Tuning a minibinder against a DUF5605 domain-containing protein

Our target is a DUF5605 domain-containing protein from the Terrabacteria group.

Target sequence: MNPEEVLWWSKGGKLTGSSPDRIAFLRRIVEESPGGVLDPLPSDWDVPCAGVKDDYYLYYFGFNQPKFRNMNRKAGIHYRVEIIDTWNMTVETLPGTYEGSFRIELPGTQYMAVRLTRAVS

Starting binder: MKSKSERKEEFLEFLRMMFQMVFTELGIQMKKNDGDSREELEEELEEYEEEADEFIEEQAEKWDKKH

The two are predicted to dock like this:
Amino acid sequence: MNPEEVLWWSKGGKLTGSSPDRIAFLRRIVEESPGGVLDPLPSDWDVPCAGVKDDYYLYYFGFNQPKFRNMNRKAGIHYRVEIIDTWNMTVETLPGTYEGSFRIELPGTQYMAVRLTRAVS
Amino acid sequence: MKSKSERKEEFLEFLRMMFQMVFTELGIQMKKNDGDSREELEEELEEYEEEADEFIEEQAEKWDKKH
């Protein structure tokens, strides 16, 4: 679905009537965590992190416009990495899994989030 | 080490940050608009605030039950 089919202003998203969809999108991201709640976690980056230690990390960049971030995790835990655009309400799953030290490329726009979810296998 | 109360408040503030983008964008549009368009934006903002507050209260209750 092309979200621009409902756009009538420059930021990507329908101004009137879009807030219930945005709230539902953000609810879903939070409720998809293990146990349905998050804890604040230490963040190696310049933005807050919430999640469940080792299992789920959600970083929210707010007004920042990140082009990339370097992640440093202990080897032996593999993560699925998702790039989340909270304004356009999209989730992009990066191919494969990641462990240890890796670089995450980001689009350089506002309202981005990054989600790491522990891979089962 | 942070107390249980401090951790709860940090979690709730994290949620508030995620909802702040809509408040920011609607506020920008209200400043650009006047008359009927502004009134529609004010109503949308009020509905958003109510729904966001309800979700945050739900999450605070879930957090307490898990902790």

Every structure and every verdict on binding here is a prediction from a modeled interface, not a measurement.

We begin with E44D. In the starting binder, our first parent, Glu44 on helix 2 hydrogen-bonds to the target's Ser19. Predicted affinity holds steady, so we keep the parent. The shorter aspartate makes no lasting contact, which suggests that this hydrogen bond is worth little.

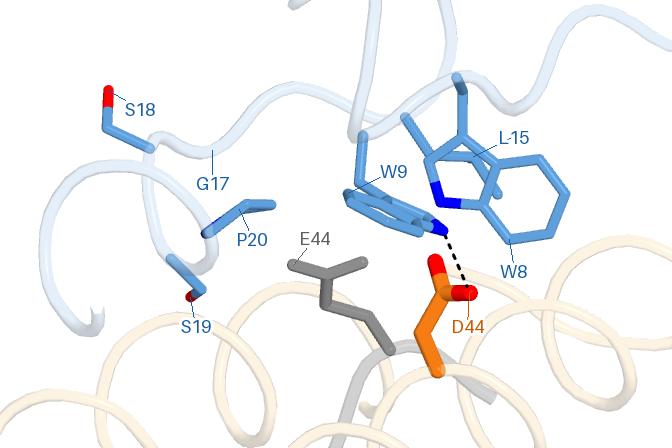
E44D near target Ser18, Ser19 and Pro20, with the old side chain gray, the new one orange and target residues blue. Each close-up shows one of several predicted models, with close polar atoms joined by dashes; the discussion ignores those that don't recur across predictions.

On helix 1, M18Q changes a methionine that rests against target Tyr60. This mutation is computed to be unfavorable. Glutamine still meets Tyr60 and also reaches target Leu26, while binder Lys62 loses its salt bridge to target Glu31. The likely cost is placing a polar amide among hydrophobic neighbors.

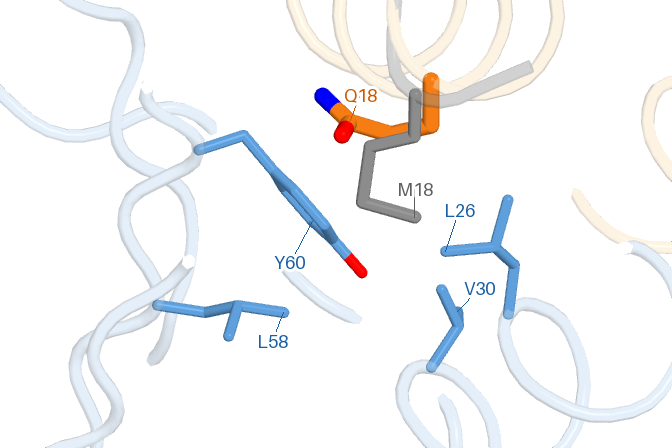
M18Q among target Leu26, Val30, Leu58 and Tyr60.

One turn earlier, F14V replaces a ring that lies against target Pro48, Cys49, Ala50, Leu58 and Tyr60. Predicted affinity falls sharply, and the mutant cannot be placed reliably on the target. Valine is hydrophobic too, but probably much too small to cover this patch.

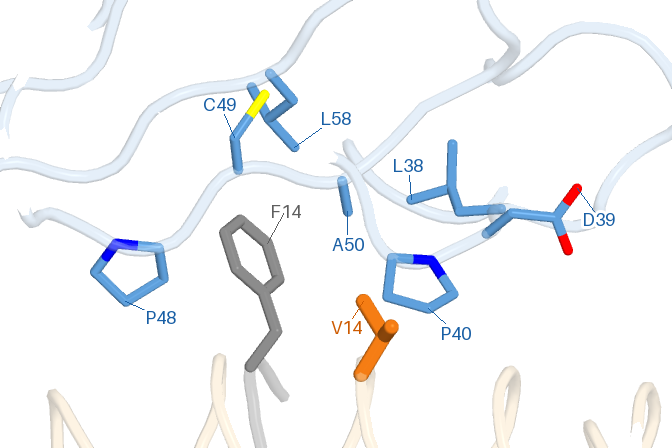
F14V with target Pro48, Cys49, Ala50 and Leu58.

Now take L15R, M17W and E25D together, all on helix 1. In the parent, Leu15 touches target Val30, Met17 touches target Pro48 and Tyr60, and Glu25 meets target Lys11, Trp87 and Tyr111, hydrogen-bonding to that tyrosine. The combination is computed to be strongly unfavorable, and no trustworthy binding geometry emerges. A charge beside Val30 or an oversized tryptophan could be responsible, but we cannot separate the effects.

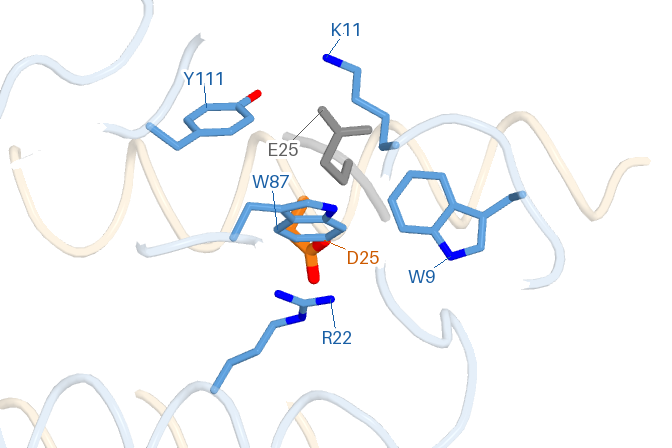
E25D, with the mutant laid onto the parent's pose, near target Lys11, Trp87 and Tyr111.

L41F enlarges a helix 2 leucine that contacts the target's Leu15. Predicted affinity is essentially unchanged, and leucine stays. The binder shifts, the new ring finds no stable partner, and binder Met17 and Lys62 let go of target Tyr60 and Glu31, respectively. The contacts don't explain why those losses cost so little.

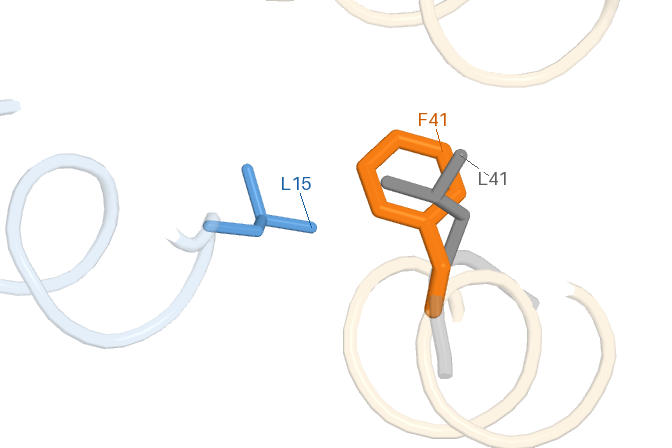
L41F beside target Leu15.

F11Y adds a hydroxyl to a helix 1 ring that leans on target Leu38. Predicted affinity rises, and this mutant becomes the parent. Tyr11 touches target Val37 and Leu38 and hydrogen-bonds to the Leu38 backbone. Elsewhere, binder Gln59 and Glu44 gain hydrogen bonds to the target backbone at Gly36 and Ser18. Tyrosine plausibly suits this loop because it keeps the ring's packing while offering the backbone a polar partner.

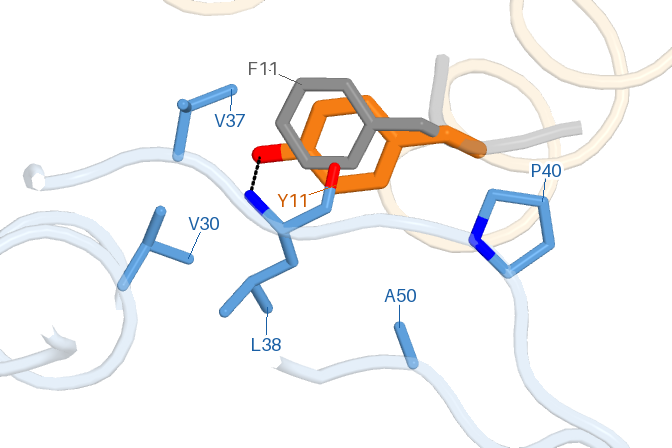
F11Y with target Val37, Leu38 and Ala50.

With M18L we return to the binder's Met18, which now touches target Leu58 and Tyr60. The mutation is computed to be neutral and is set aside. Leucine contacts target Leu26 and Tyr60, just as glutamine did, supporting the idea that polarity was the trouble earlier.

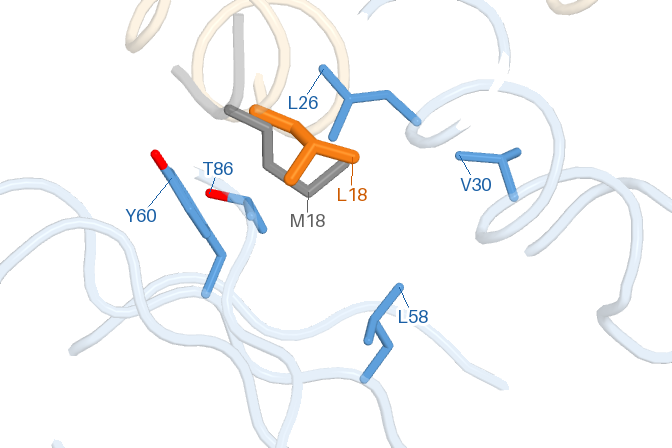
M18L among target Leu26, Leu58 and Tyr60.

Next comes E25D by itself. The parent's Glu25 lies against target Ser10, Lys11, Trp87 and Tyr111, with hydrogen bonds to Tyr111 and the Lys11 backbone. There is no real change in predicted affinity, so glutamate remains. Aspartate keeps the Trp87 contact and forms a salt bridge with target Arg22, perhaps offsetting the lost bonds. Although the parent differs, this points suspicion in the earlier triple mutant toward L15R or M17W.

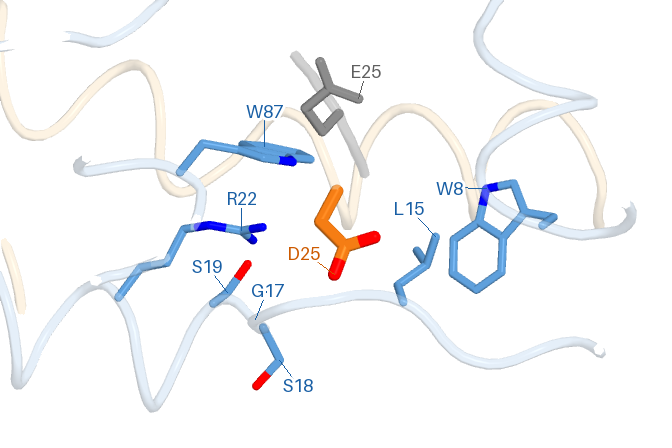
E25D near target Ser18, Ser19, Arg22 and Trp87.

R7H and M18Y arrive as a pair on helix 1. Arg7 forms a salt bridge with target Asp39 and touches target Pro40, while Met18 sits against target Leu58 and Tyr60. Predicted affinity stays level, and neither mutation is kept. In a shifted pose, histidine retains only Pro40, while tyrosine spreads over target Leu26, Val30, Leu58 and Tyr60 and hydrogen-bonds to the Leu26 backbone. A gain may cancel a loss, or both changes may be mild.

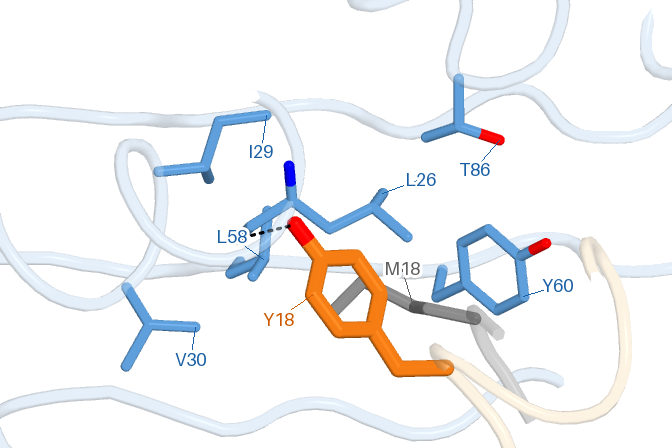
M18Y among target Leu26, Val30, Leu58 and Tyr60.

Consider K32W, E58P and K66F. Lys32 on helix 1 touches target Leu7. On helix 2, Glu58 forms a salt bridge with target Arg27 while sitting near the like-charged target Glu31, and Lys66 touches target Val37. Predicted affinity falls, so the parent stands. Trp32 meets target Trp8, Phe66 meets target Gly35 and Val37, and Pro58 has no consistent contact. Proline is a natural suspect, since it removes the salt bridge and tends to disrupt helices, but it is never tested alone.

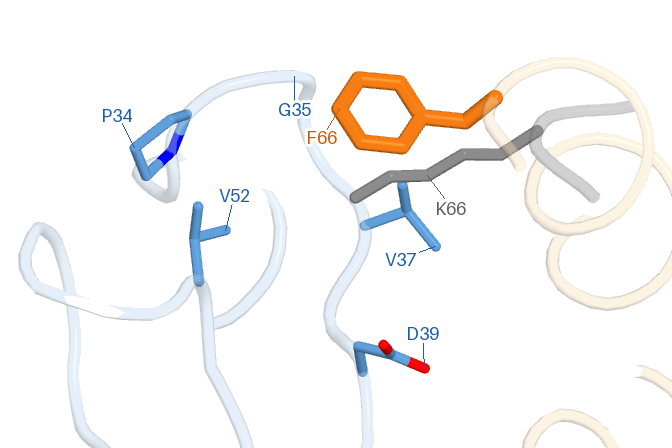
K66F near target Gly35, Val37 and Asp39.

M18L now reappears alongside M21V on helix 1. Met18 contacts target Leu58 and Tyr60, and Met21 contacts target Thr86, Trp87 and Tyr111. The pair is computed to be favorable, and both are carried forward. Leu18 settles against target Leu26 and Tyr60, while Val21 keeps the old partners and adds target Arg22. The binder shifts, and its Glu25 trades Tyr111 for a salt bridge with Arg22. Because M18L alone was neutral, valine seems to make the difference, by itself or with leucine, perhaps by letting the helix seat more snugly.

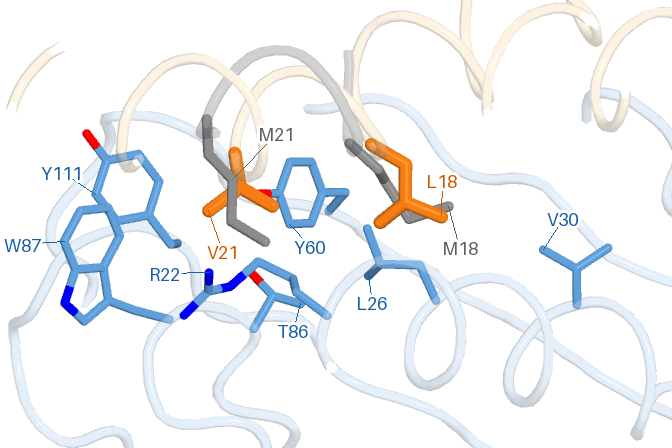
M21V and M18L with target Arg22, Leu26, Tyr60, Trp87 and Tyr111.

The next mutant combines T24D and Q29L on helix 1 with E40K on helix 2. Thr24 touches target Trp87, Gln29 only grazes target Ser18, and Glu40 has no regular partner. Predicted affinity rises, giving us a new parent. Asp24 lies against target Phe63 and Tyr111 and hydrogen-bonds to the tyrosine, while neither Leu29 nor Lys40 holds a contact in this model. That hydrogen bond is an attractive explanation, though the credit belongs to the set.

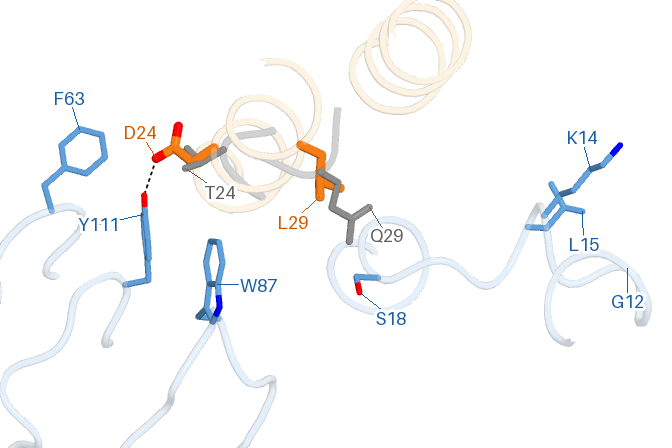
T24D and Q29L with target Ser18, Phe63, Trp87 and Tyr111.

A52I puts a larger side chain on helix 2, where alanine does not engage the target. The mutation is computed to be favorable and joins the parent. Ile52 reaches target Ile23, and binder Phe19 gains a contact with target Arg27. The added hydrophobic bulk probably fills space that alanine left empty.

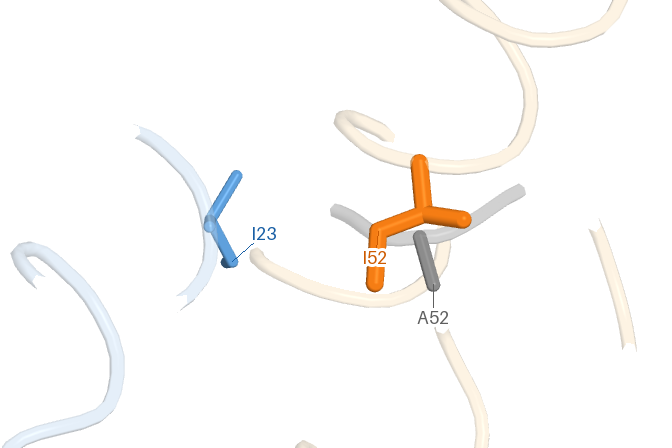
A52I beside target Ile23.

E10Q removes the charge from a helix 1 glutamate resting on target Pro40. Predicted affinity hardly moves, and we keep glutamate. Glutamine makes the same contact, so the charge appears unimportant here.

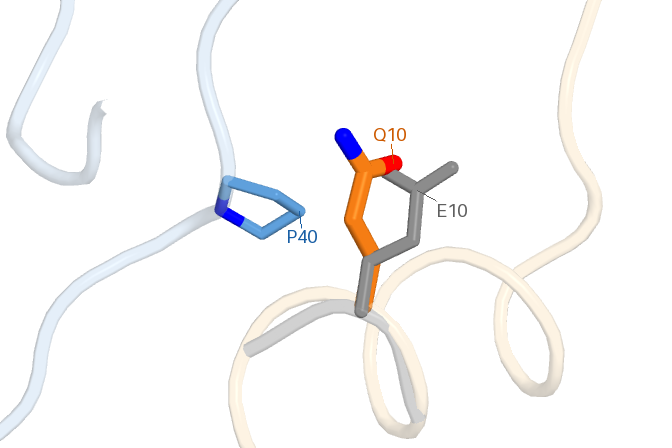
E10Q beside target Pro40.

On helix 2, we pair K40Q with Y48D. In the current parent, Lys40 touches the target's Leu15, and Tyr48 covers target Thr16, Ser19, Pro20 and Ile23. The pair is computed to be neutral and is not adopted. Gln40 hydrogen-bonds to the backbone of target Leu15, while Asp48 hydrogen-bonds to Ser19 and still touches Ile23. New polar bonds may make up for the missing ring.

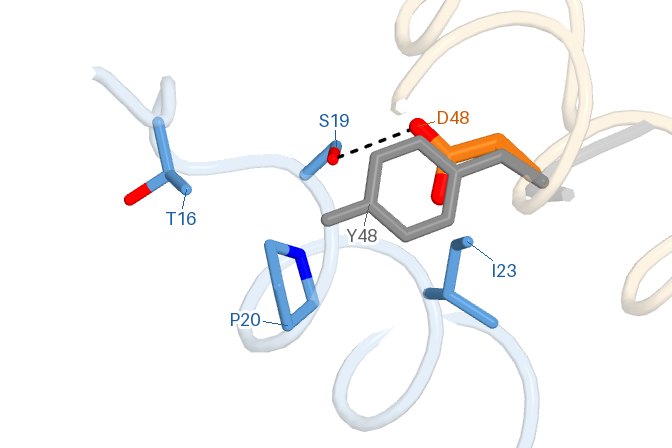
Y48D with target Thr16, Ser19, Pro20 and Ile23.

Back on helix 1, we have E10I, Y11E and D24Y. Glu10 touches target Pro40, Tyr11 lies against target Val37, Leu38 and Ala50, and Asp24 meets target Phe63 and hydrogen-bonds to target Tyr111. Predicted affinity falls steeply, and the mutant is dropped. The binder shifts, with Ile10 still on Pro40, Glu11 touching only Leu38, and Tyr24 meeting Tyr111 without the hydrogen bond. Exchanging a well-packed ring for a charge is a likely cost, as is the lost bond, but neither is isolated.

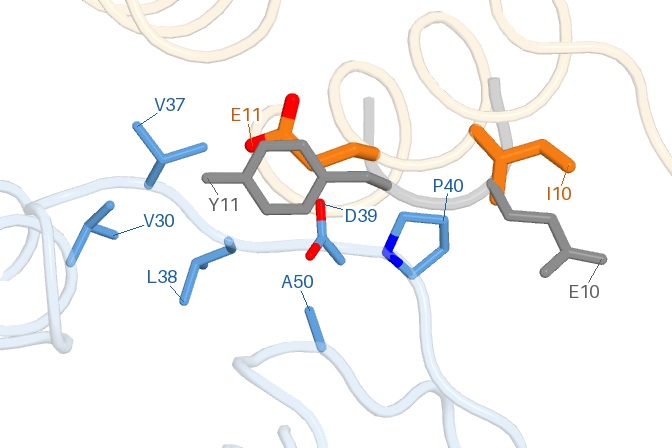
Y11E and E10I with target Val37, Leu38, Pro40 and Ala50.

H67N changes the loop residue at the binder's C terminus, which hydrogen-bonds to target Asp39. Predicted affinity is about the same, so histidine stays. Asparagine only brushes Asp39, but binder Arg7 gains a salt bridge to it, which may compensate.

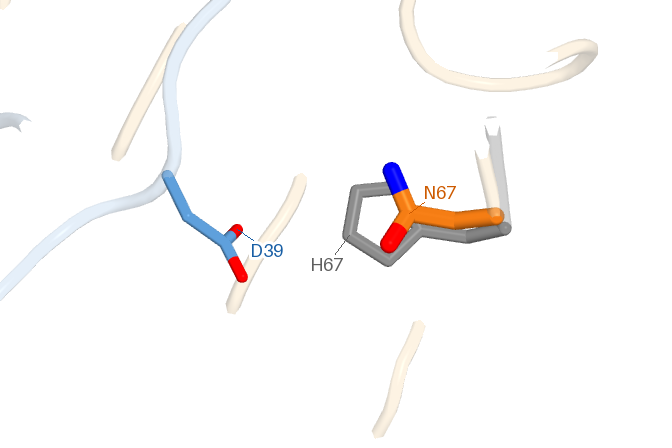
H67N beside target Asp39.

The best design overall carries F11Y, M18L, M21V, T24D, Q29L, E40K and A52I. Its predicted affinity is far above that of the starting binder, and its interface is modeled with confidence.

Final binder: MKSKSERKEEYLEFLRMLFQVVFDELGILMKKNDGDSREKLEEELEEYEEEIDEFIEEQAEKWDKKH

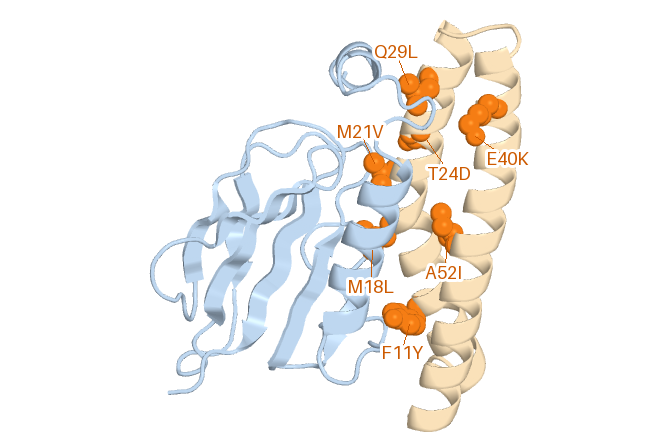
The whole final complex, with the target pale blue, the binder pale orange and side chains that differ from the start as orange spheres.

So what does this target want? The predictions favor a hydrophobic face on binder helix 1, with a large ring at position 14 over target Pro48, Ala50, Leu58 and Tyr60, and tyrosine at 11 beside target Val37 and Leu38. They favor a mostly nonpolar residue at 18, with leucine there and compact valine at 21 working well together. On helix 2, they reward a hydrophobic side chain at 52 large enough to reach target Ile23.

Around that core, the best model pairs binder Asp24 with target Tyr111 and binder Glu25 with target Arg22, though neither pairing is shown to help by itself. Binder positions 10, 40, 41, 44, 48 and 67 each tolerate some change. What the predictions discourage is shrinking the ring at 14 or placing a polar amide at 18 and, less certainly because the evidence comes from combined mutations, putting a charge at 11 or 15 or a proline within helix 2.